The target is a transcriptional regulator from Listeria monocytogenes.

Target sequence: NIRIDFSIHTLPIKVTILSTISNETAVFDFMRYFSSYYNLEILNQVDPVVDLYISDFSVSPEVLTSLRINQPIIYVNTRWLESDYVKINDNLAKIARKKFIANKKD

Starting minibinder sequence: SIDELERAIDRLERMVESGEASVEELEKAVKRALRSFKRFLDRMEKKGEEEEKRRRLYRLAKRLIIVTHKVEQLESQ

Co-folded model of the target and the binder:
Amino acid sequence: NIRIDFSIHTLPIKVTILSTISNETAVFDFMRYFSSYYNLEILNQVDPVVDLYISDFSVSPEVLTSLRINQPIIYVNTRWLESDYVKINDNLAKIARKKFIANKKD
Amino acid sequence: SIDELERAIDRLERMVESGEASVEELEKAVKRALRSFKRFLDRMEKKGEEEEKRRRLYRLAKRLIIVTHKVEQLESQ
């Protein structure tokens, strides 16, 4: 970490949260829990650039096909359980490893 | 046009919130909106659109997913 220029290395994990109840609350809780561990960007859109979707409802195959959603979707409970947070963390860690930014030797 | 798609999604959201429309009417409206969205996606991929139009379309996609789920919930009642 010592001589890393963070401004050059900011390729955040792009996440879209789908919630029928309160998207703002879900986004707030997500960022409060995970922002200290990952470089995150919350998007308010369904977009090919999204790395991960987190949804508290099932998305039908017809909708996925029509909107061309091919990225991973994690399905969570309406009120996120501890197991949901573990599942989200596992996927974020996997994505973070894939988004490896070359850390030049110090 | 993207304006027409947005108005369709607006109307669908209002129909769901008001409860005035039948489930059959909601289902038909959802299917039309999904087909229209797919057509815009196909055109955007072929032509390359302005980033602002692309972002607008993608925000509409999120609204469409959510309202479609709400209609599915009404179907299951």
């Amino acid at each position: 970490n010592i001589r890393i220029d963070f401004s050059i290395h900011t390729l955040p994990i792009k996440v879209t949260i789908l919630s029928t109840i309160s998207n703002e609350t879900a986004v707030f809780d997500f960022m409060r829990y995970f922002s200290s561990y990952y470089n995150l960007e919350i998007l308010n859109q369904v977009d090919p650039v999204v790395d991960l979707y987190i949804s508290d409802f099932s998305v039908s195959p017809e909708v996925l096909t029509s909107l061309r959603i091919n990225q991973p979707i994690i399905y969570v409970n309406t009120r996120w359980l501890e197991s949901d947070y573990v599942k989200i963390n596992d996927n974020l860690a996997k994505i973070a490893r894939k988004k490896f930014i070359a850390n030049k030797k110090d | 046009s993207i304006d027409e798609l947005e108005r369709a999604i607006d109307r669908l959201e209002r129909m769901v919130e008001s409860g005035e429309a039948s489930v059959e009417e909601l289902e038909k409206a959802v299917k039309r909106a999904l087909r229209s969205f797919k057509r815009f996606l196909d055109r955007m991929e072929k032509k390359g659109e302005e980033e602002e139009k692309r972002r607008r379309l993608y925000r509409l996609a999120k609204r469409l997913i959510i309202v479609t789920h709400k209609v599915e919930q009404l179907e299951s009642q």

Every structure and effect described here is predicted, and none rests on an experimental measurement.

## Variant 1: Tyr58Lys

Tyr58Lys, in helix 3 of the binder, makes predicted binding much weaker than that of the starting design, which is the first baseline. The tyrosine lies along target residues Gln45, Val46, Asp47 and Pro48, and its backbone hydrogen-bonds to that of Val46. Lysine keeps this bond and adds a salt bridge to Asp47, but loses Pro48. The charge pair appears to be a poor exchange for the broad packing surface of a ring.

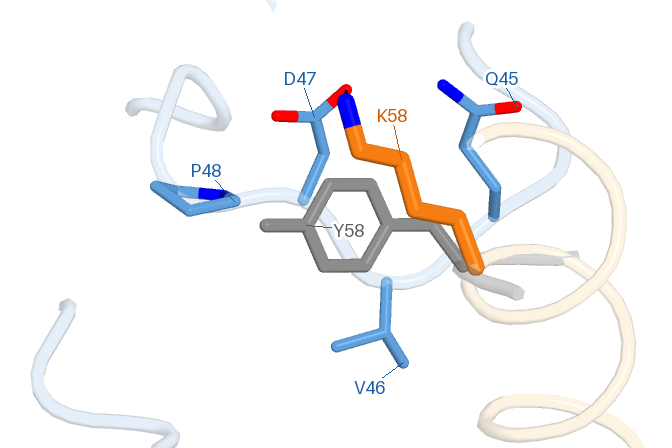
Tyr58Lys, with the old side chain in gray, the new one in orange, and target residues Gln45, Val46, Asp47 and Pro48 in blue. Here and below, any dashes link polar atoms that lie close in one sampled model; the description keeps to bonds found in a majority of the models.

## Variant 2: Lys62Val

Lys62Val, one turn further along helix 3, is predicted to be harmless. Lysine hydrogen-bonds to the target's Asn23, Asn44 and Ile17 backbone while resting against Leu18, Asn44 and Gln45. Valine retains only the packing with Leu18 and Gln45. The lysine's hydrogen bonds may be worth little overall, since polar groups must shed water to form them. With no gain, the baseline stands.

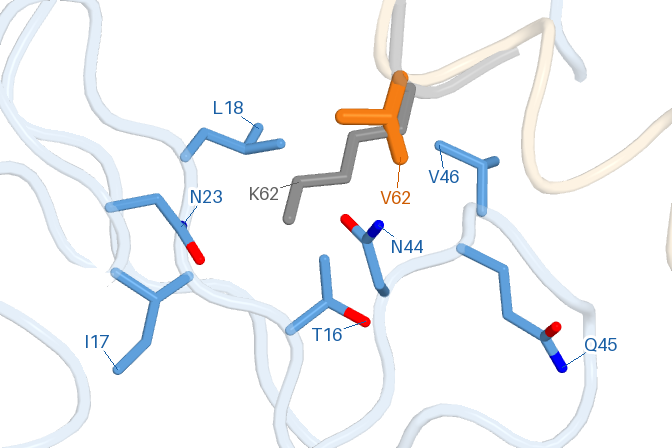
Lys62Val among target residues including Ile17, Leu18, Asn23, Asn44 and Gln45.

## Variant 3: Tyr58Lys/Ile66Lys

With Tyr58Lys/Ile66Lys, the modelled interface deteriorates sharply. In the baseline, these helix 3 residues cover the target's Gln45 to Pro48 stretch and Phe57, respectively. The variant cannot be placed reliably on the target, so its new contacts are unknown. Tyr58Lys is very damaging alone, which leaves the share of Ile66Lys uncertain.

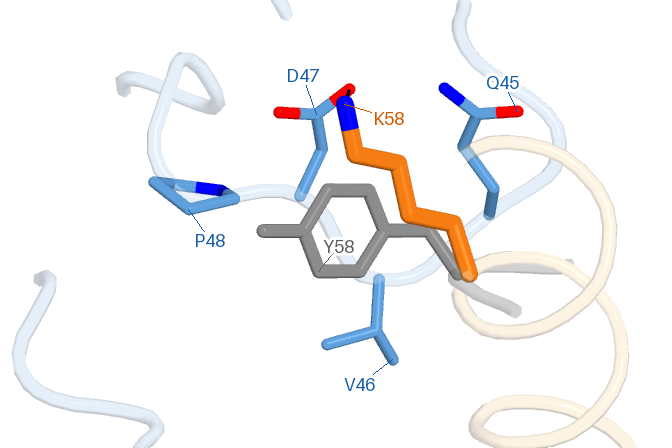
The Tyr58Lys substitution beside target residues Gln45 to Pro48.

## Variant 4: Leu41Glu/Tyr58Arg

Leu41Glu/Tyr58Arg has a strongly negative predicted effect. Leu41, in binder helix 2, touches target Leu67 and Arg68, whereas glutamate keeps only Arg68. Arginine at position 58 behaves like lysine, pairing with target Asp47 and giving up Pro48. Both substitutions introduce charge at the expense of a nonpolar contact, and either could contribute to the loss.

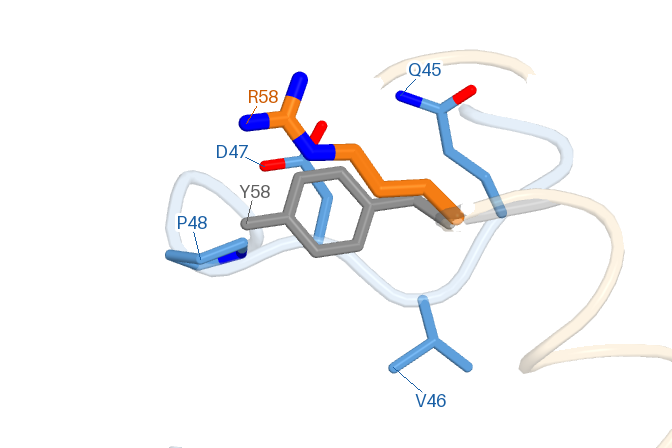
Tyr58Arg with the target's Gln45, Val46, Asp47 and Pro48.

## Variant 5: Glu45Leu

Glu45Leu, in helix 2, leaves predicted binding essentially unchanged. Glutamate both lies against target Arg68 and forms a salt bridge with it; leucine preserves the contact without the charge. This bridge seems dispensable, perhaps because the binder's Asp42 also pairs with Arg68. The substitution is not carried forward.

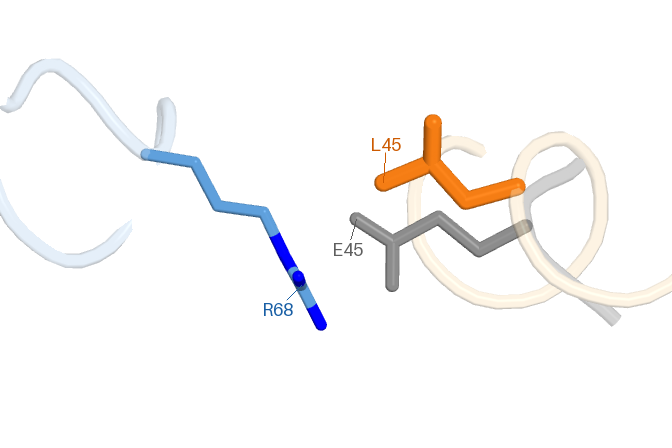
Glu45Leu next to target Arg68.

## Variant 6: Ala61Gly

With Ala61Gly, in helix 3, the modelled interface improves. The alanine methyl group sits against target Val46, while glycine only grazes Val46 and Leu67. Reduced contact does not itself explain a gain, and glycine usually destabilizes a helix. One possibility is that removing the methyl lets neighboring side chains settle more comfortably on the target. This variant becomes the baseline.

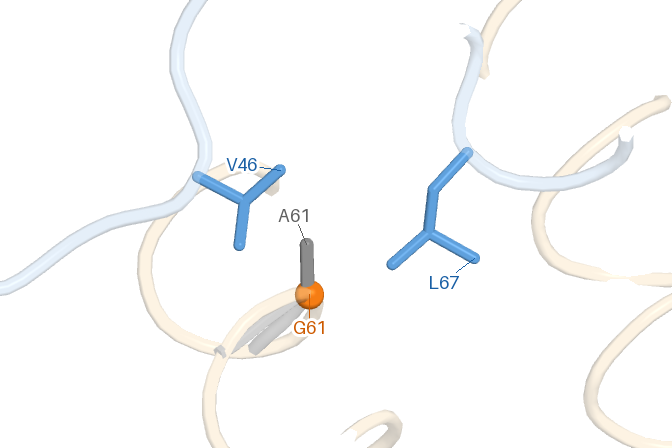
Ala61Gly facing target residues Val46 and Leu67.

## Variant 7: Phe37His/Tyr58Lys

Phe37His/Tyr58Lys is predicted to be very harmful. Histidine, in helix 2, still meets target Leu67 as phenylalanine does, though with a more polar ring. Lys58 again trades target Pro48 for a salt bridge to Asp47. Elsewhere, binder Leu34 leaves target Glu62 and Ser66, and binder Ile65 exchanges target Val46 for Val59. The lysine could account for much of the damage, so histidine cannot be judged separately.

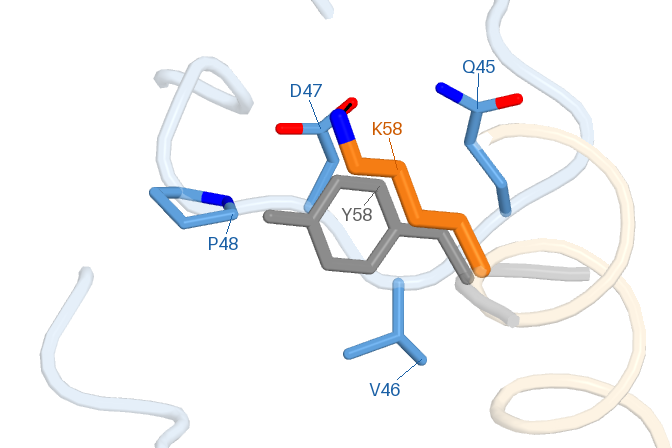
Tyr58Lys and the target segment from Gln45 to Pro48.

## Variant 8: Glu45Pro/Ile66Lys

For Glu45Pro/Ile66Lys, predicted binding is far weaker. Proline removes the salt bridge to target Arg68 and makes no lasting contact of its own. Ile66 lightly brushes target Ser19, Thr20 and Phe57; lysine instead hydrogen-bonds to the Ser19 backbone, and binder His69 loses target Thr20. Since Glu45Leu gives up the same bridge harmlessly, likelier causes are proline disturbing helix 2, a charge near target Phe57, or both.

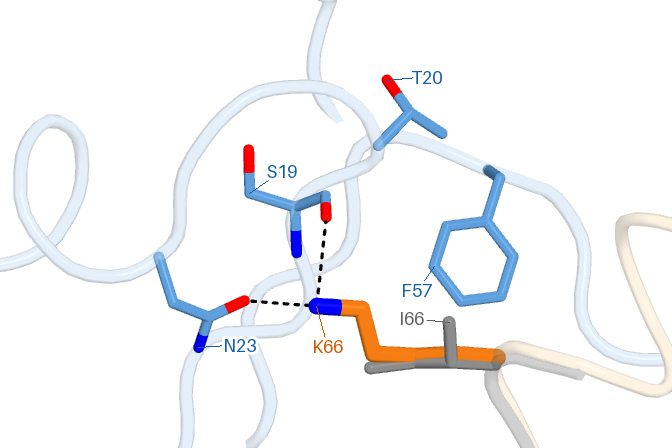
Ile66Lys with target residues Ser19, Thr20, Asn23 and Phe57.

## Variant 9: Tyr58Lys

When Tyr58Lys is made alone on the Gly61 baseline, the modelled interface deteriorates markedly. The backbone hydrogen bond to target Val46 survives, the Asp47 salt bridge forms, and the Pro48 contact disappears. Binder Ile65 also reaches target Val59, without rescuing the design. The preference for tyrosine thus holds with either alanine or glycine at position 61.

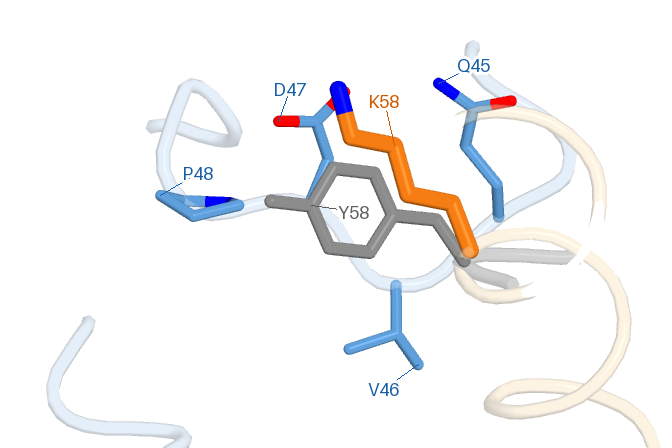
Tyr58Lys alongside target Gln45, Val46, Asp47 and Pro48.

## Variant 10: Ile65Glu

The predicted effect of Ile65Glu, in helix 3, is severely negative. Isoleucine occupies a hydrophobic patch formed by target Leu18, Val46, Phe57 and Leu67. With glutamate, no dependable binding arrangement emerges. A carboxylate here would lose its surrounding water without finding a polar partner among these side chains, which is a plausible reason for the result.

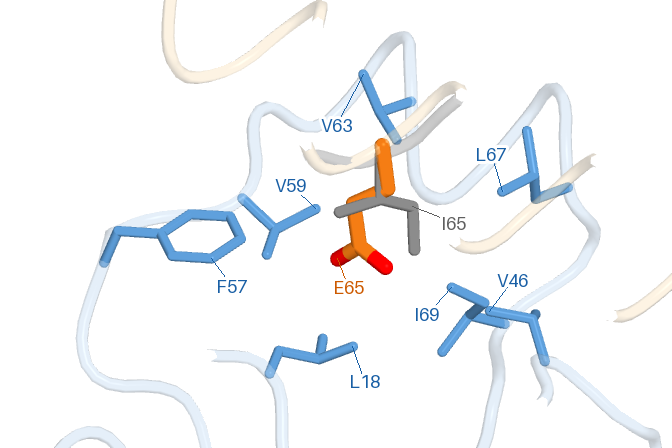
Ile65Glu laid onto the baseline pose, near target residues including Leu18, Val46, Phe57 and Leu67.

## Variant 11: Arg59Gly/Ile65Arg

Arg59Gly/Ile65Arg makes predicted binding much weaker. In the baseline, Arg59 only skims target Asn44 and Gln45, whereas Ile65 sits in the hydrophobic patch. The variant's position on the target is too uncertain to assign contacts. Together with Ile65Glu, it suggests that the patch rejects either charge, although another glycine in helix 3 may also carry a cost.

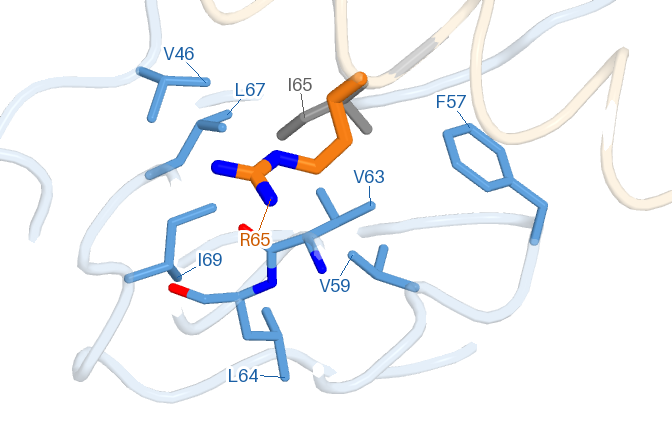
Ile65Arg superimposed on the baseline pose, with target residues including Val46, Phe57, Val63 and Leu67.

## Variant 12: Ile66Thr/His69Thr

Ile66Thr/His69Thr, in helix 3, is predicted to be highly harmful. His69 rests on target Thr20 and Phe57, but the shorter threonine reaches only Phe57. Thr66 keeps faint contact with both and no longer brushes target Ser19. Binder Leu34 and Thr68 also lose target Glu62 and Val63, respectively. The smaller side chains probably cover this surface less well, though their effects cannot be separated.

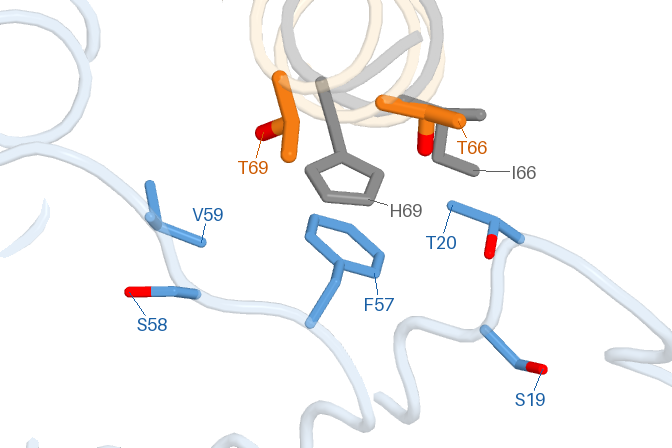
Ile66Thr and His69Thr near target Ser19, Thr20, Phe57, Ser58 and Val59.

## Variant 13: Leu34Ser

With Leu34Ser, in helix 2, the modelled interface deteriorates greatly. Leucine lies against target Glu62 and Ser66, while the small, polar serine finds no stable partner. The changes extend to helix 3: binder Ile65 gains target Val59 but loses Val46 and Phe57, and binder Thr68 leaves target Val63. Leu34 may therefore act as a support that positions both helices.

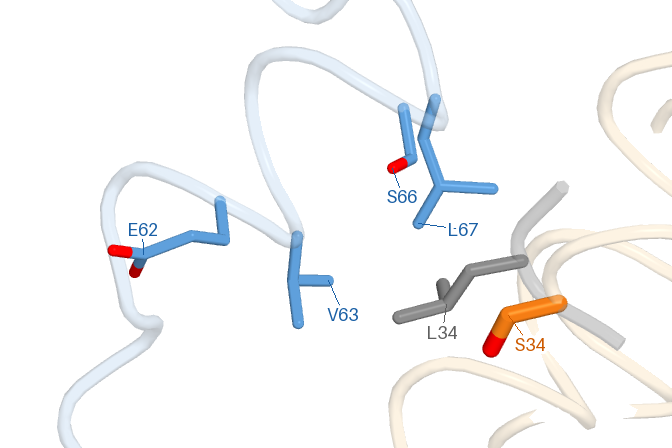
Leu34Ser opposite target Glu62, Val63, Ser66 and Leu67.

## Variant 14: Glu45Asp/Tyr58Phe

Glu45Asp/Tyr58Phe has a negative predicted effect. Aspartate maintains the salt bridge to target Arg68, and phenylalanine maintains both the packing from target Gln45 to Pro48 and the backbone hydrogen bond. The contacts do not explain the decline. The tolerance of position 45 for leucine points tentatively to the missing tyrosine hydroxyl, but this pair does not isolate it.

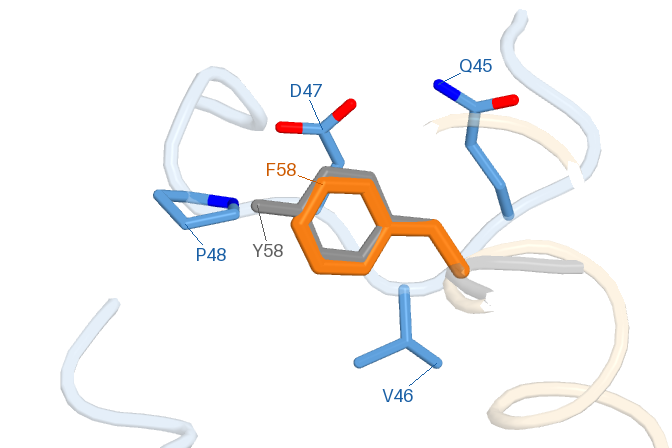
Tyr58Phe beside target residues Gln45 to Pro48.

## Variant 15: Thr68Val

Thr68Val, in helix 3, is predicted to be neutral. The two side chains have nearly the same branched shape, and each contacts target Val63. Exchanging a hydroxyl for a methyl group makes little difference, suggesting that the contact does not depend on polarity. The baseline keeps threonine.

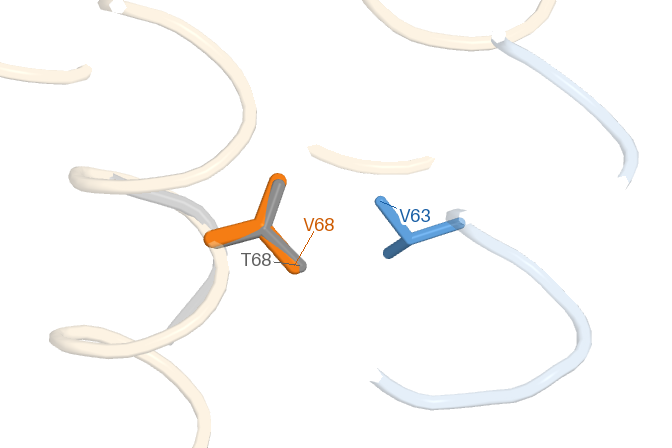
Thr68Val next to target Val63.

## Variant 16: Lys62Tyr/Ile65Val

For Lys62Tyr/Ile65Val, predicted binding is stronger. Tyrosine preserves the lysine's packing against target Leu18, Asn44 and Gln45 and its hydrogen bond to the Ile17 backbone. It also reaches target Thr16 and hydrogen-bonds to Asn23 in place of Asn44. Valine keeps target Leu18 and Phe57 but gives up Val46 and Leu67, while binder Arg59 settles against target Gln45.

A ring that adds surface while still offering a hydrogen bond may suit this partly polar site, and a smaller neighbor may help it fit. Neither substitution can be credited alone, and both enter the baseline.

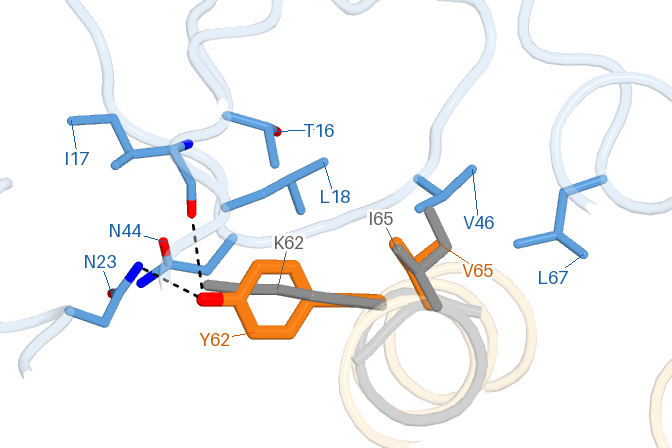
Lys62Tyr and Ile65Val with target Thr16, Ile17, Leu18, Asn23, Asn44, Val46 and Leu67.

## Variant 17: Val65Leu

Val65Leu is predicted to be harmful. Leucine adds target Leu67 to the valine's contacts with Leu18 and Phe57, and binder Leu34 gains Leu67 too. However, target Glu62 loses its salt bridge with binder Lys31 and its contact with Leu34, and binder Thr68 parts from target Val63. The larger, differently branched side chain appears to gain local contact by shifting the rest of the interface.

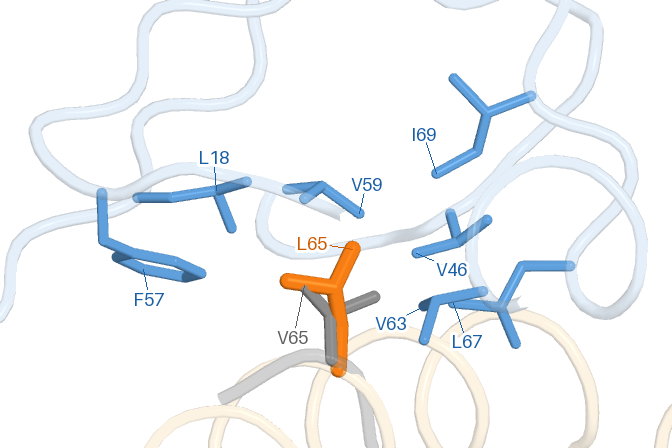
Val65Leu amid target residues including Leu18, Phe57, Val63 and Leu67.

## Variant 18: Tyr58Lys

Tyr58Lys, now made alongside Gly61, Tyr62 and Val65, leaves predicted binding far weaker. Lysine once more pairs with target Asp47 and misses Pro48, and binder Arg59 loses its hold on target Gln45. The nearby ring at position 62 evidently does not compensate for removing this one.

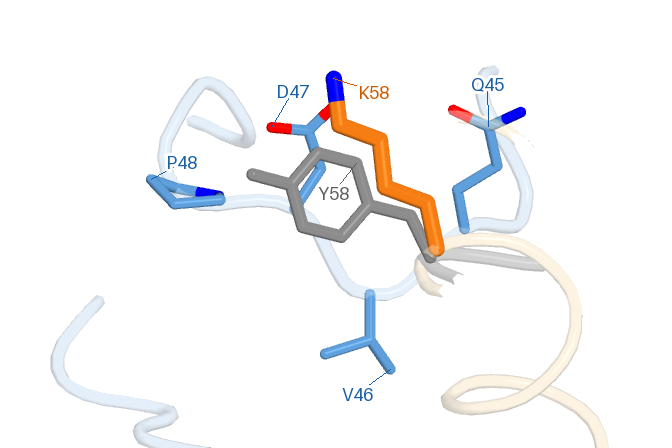
Tyr58Lys against the target's Gln45, Val46, Asp47 and Pro48.

## Variant 19: Gly61Phe

With Gly61Phe, the modelled interface deteriorates severely. Phenylalanine makes firm contact with target Val46 and Leu67, which glycine scarcely reaches, and binder Tyr62 and Leu64 pick up Val46 and Leu67, respectively. Yet hydrogen bonds are lost between Tyr62 and the target's Ile17 backbone, and between binder Glu72 and target Ser60. The ring probably wedges helix 3 out of position, consistent with the advantage of glycine over alanine.

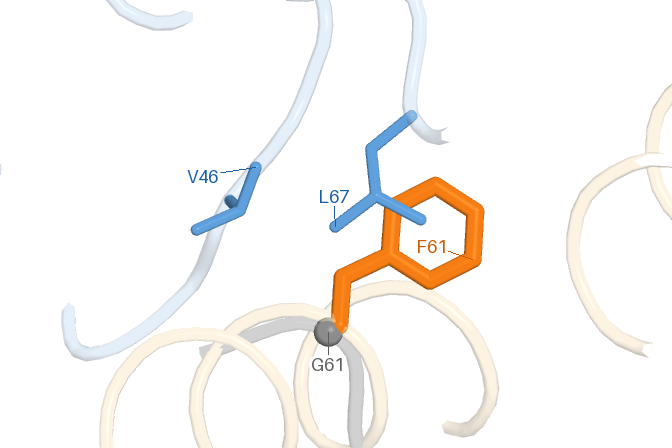
Gly61Phe facing target Val46 and Leu67.

## The resulting design

The best design is variant 16, which carries Ala61Gly/Lys62Tyr/Ile65Val relative to the start. Its interface is modelled with confidence, and its predicted binding is much stronger than that of the starting design.

Final sequence: SIDELERAIDRLERMVESGEASVEELEKAVKRALRSFKRFLDRMEKKGEEEEKRRRLYRLGYRLVIVTHKVEQLESQ

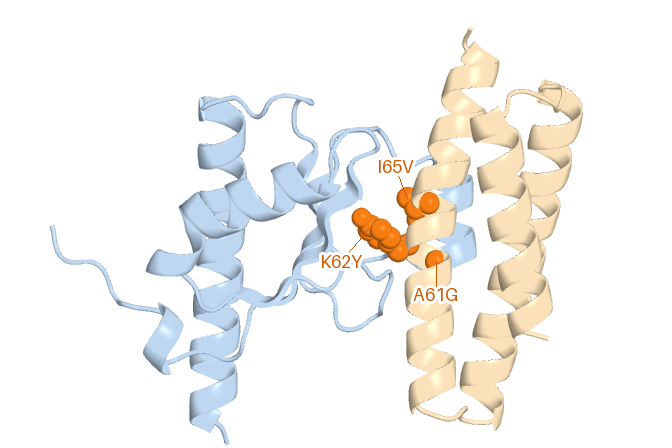
The final complex, with the target in pale blue, the binder in pale orange, and side chains that differ from the start as orange spheres.

## What the target asks of a binder

The predictions favor an interface carried largely by binder helix 3. Tyrosine is preferred at position 58, along target Gln45 to Pro48, and glycine at 61, where space seems limited. Position 65 calls for a compact hydrophobic residue against target Leu18 and Phe57, and the best combination tried is valine there with tyrosine at 62. Ile66 and His69 are best retained together over target Phe57. On helix 2, Leu34 provides important support, and Phe37 and Leu41 cover target Leu67, although neither is tested alone. There is more freedom at position 45, which accepts leucine, and at 68, which accepts valine.

The predictions disfavor charge at position 65, lysine in place of Tyr58 even though it forms a salt bridge, serine at 34, and added bulk such as phenylalanine at 61 or leucine at 65. A new contact on this target has to be weighed against the packing and hydrogen bonds it displaces.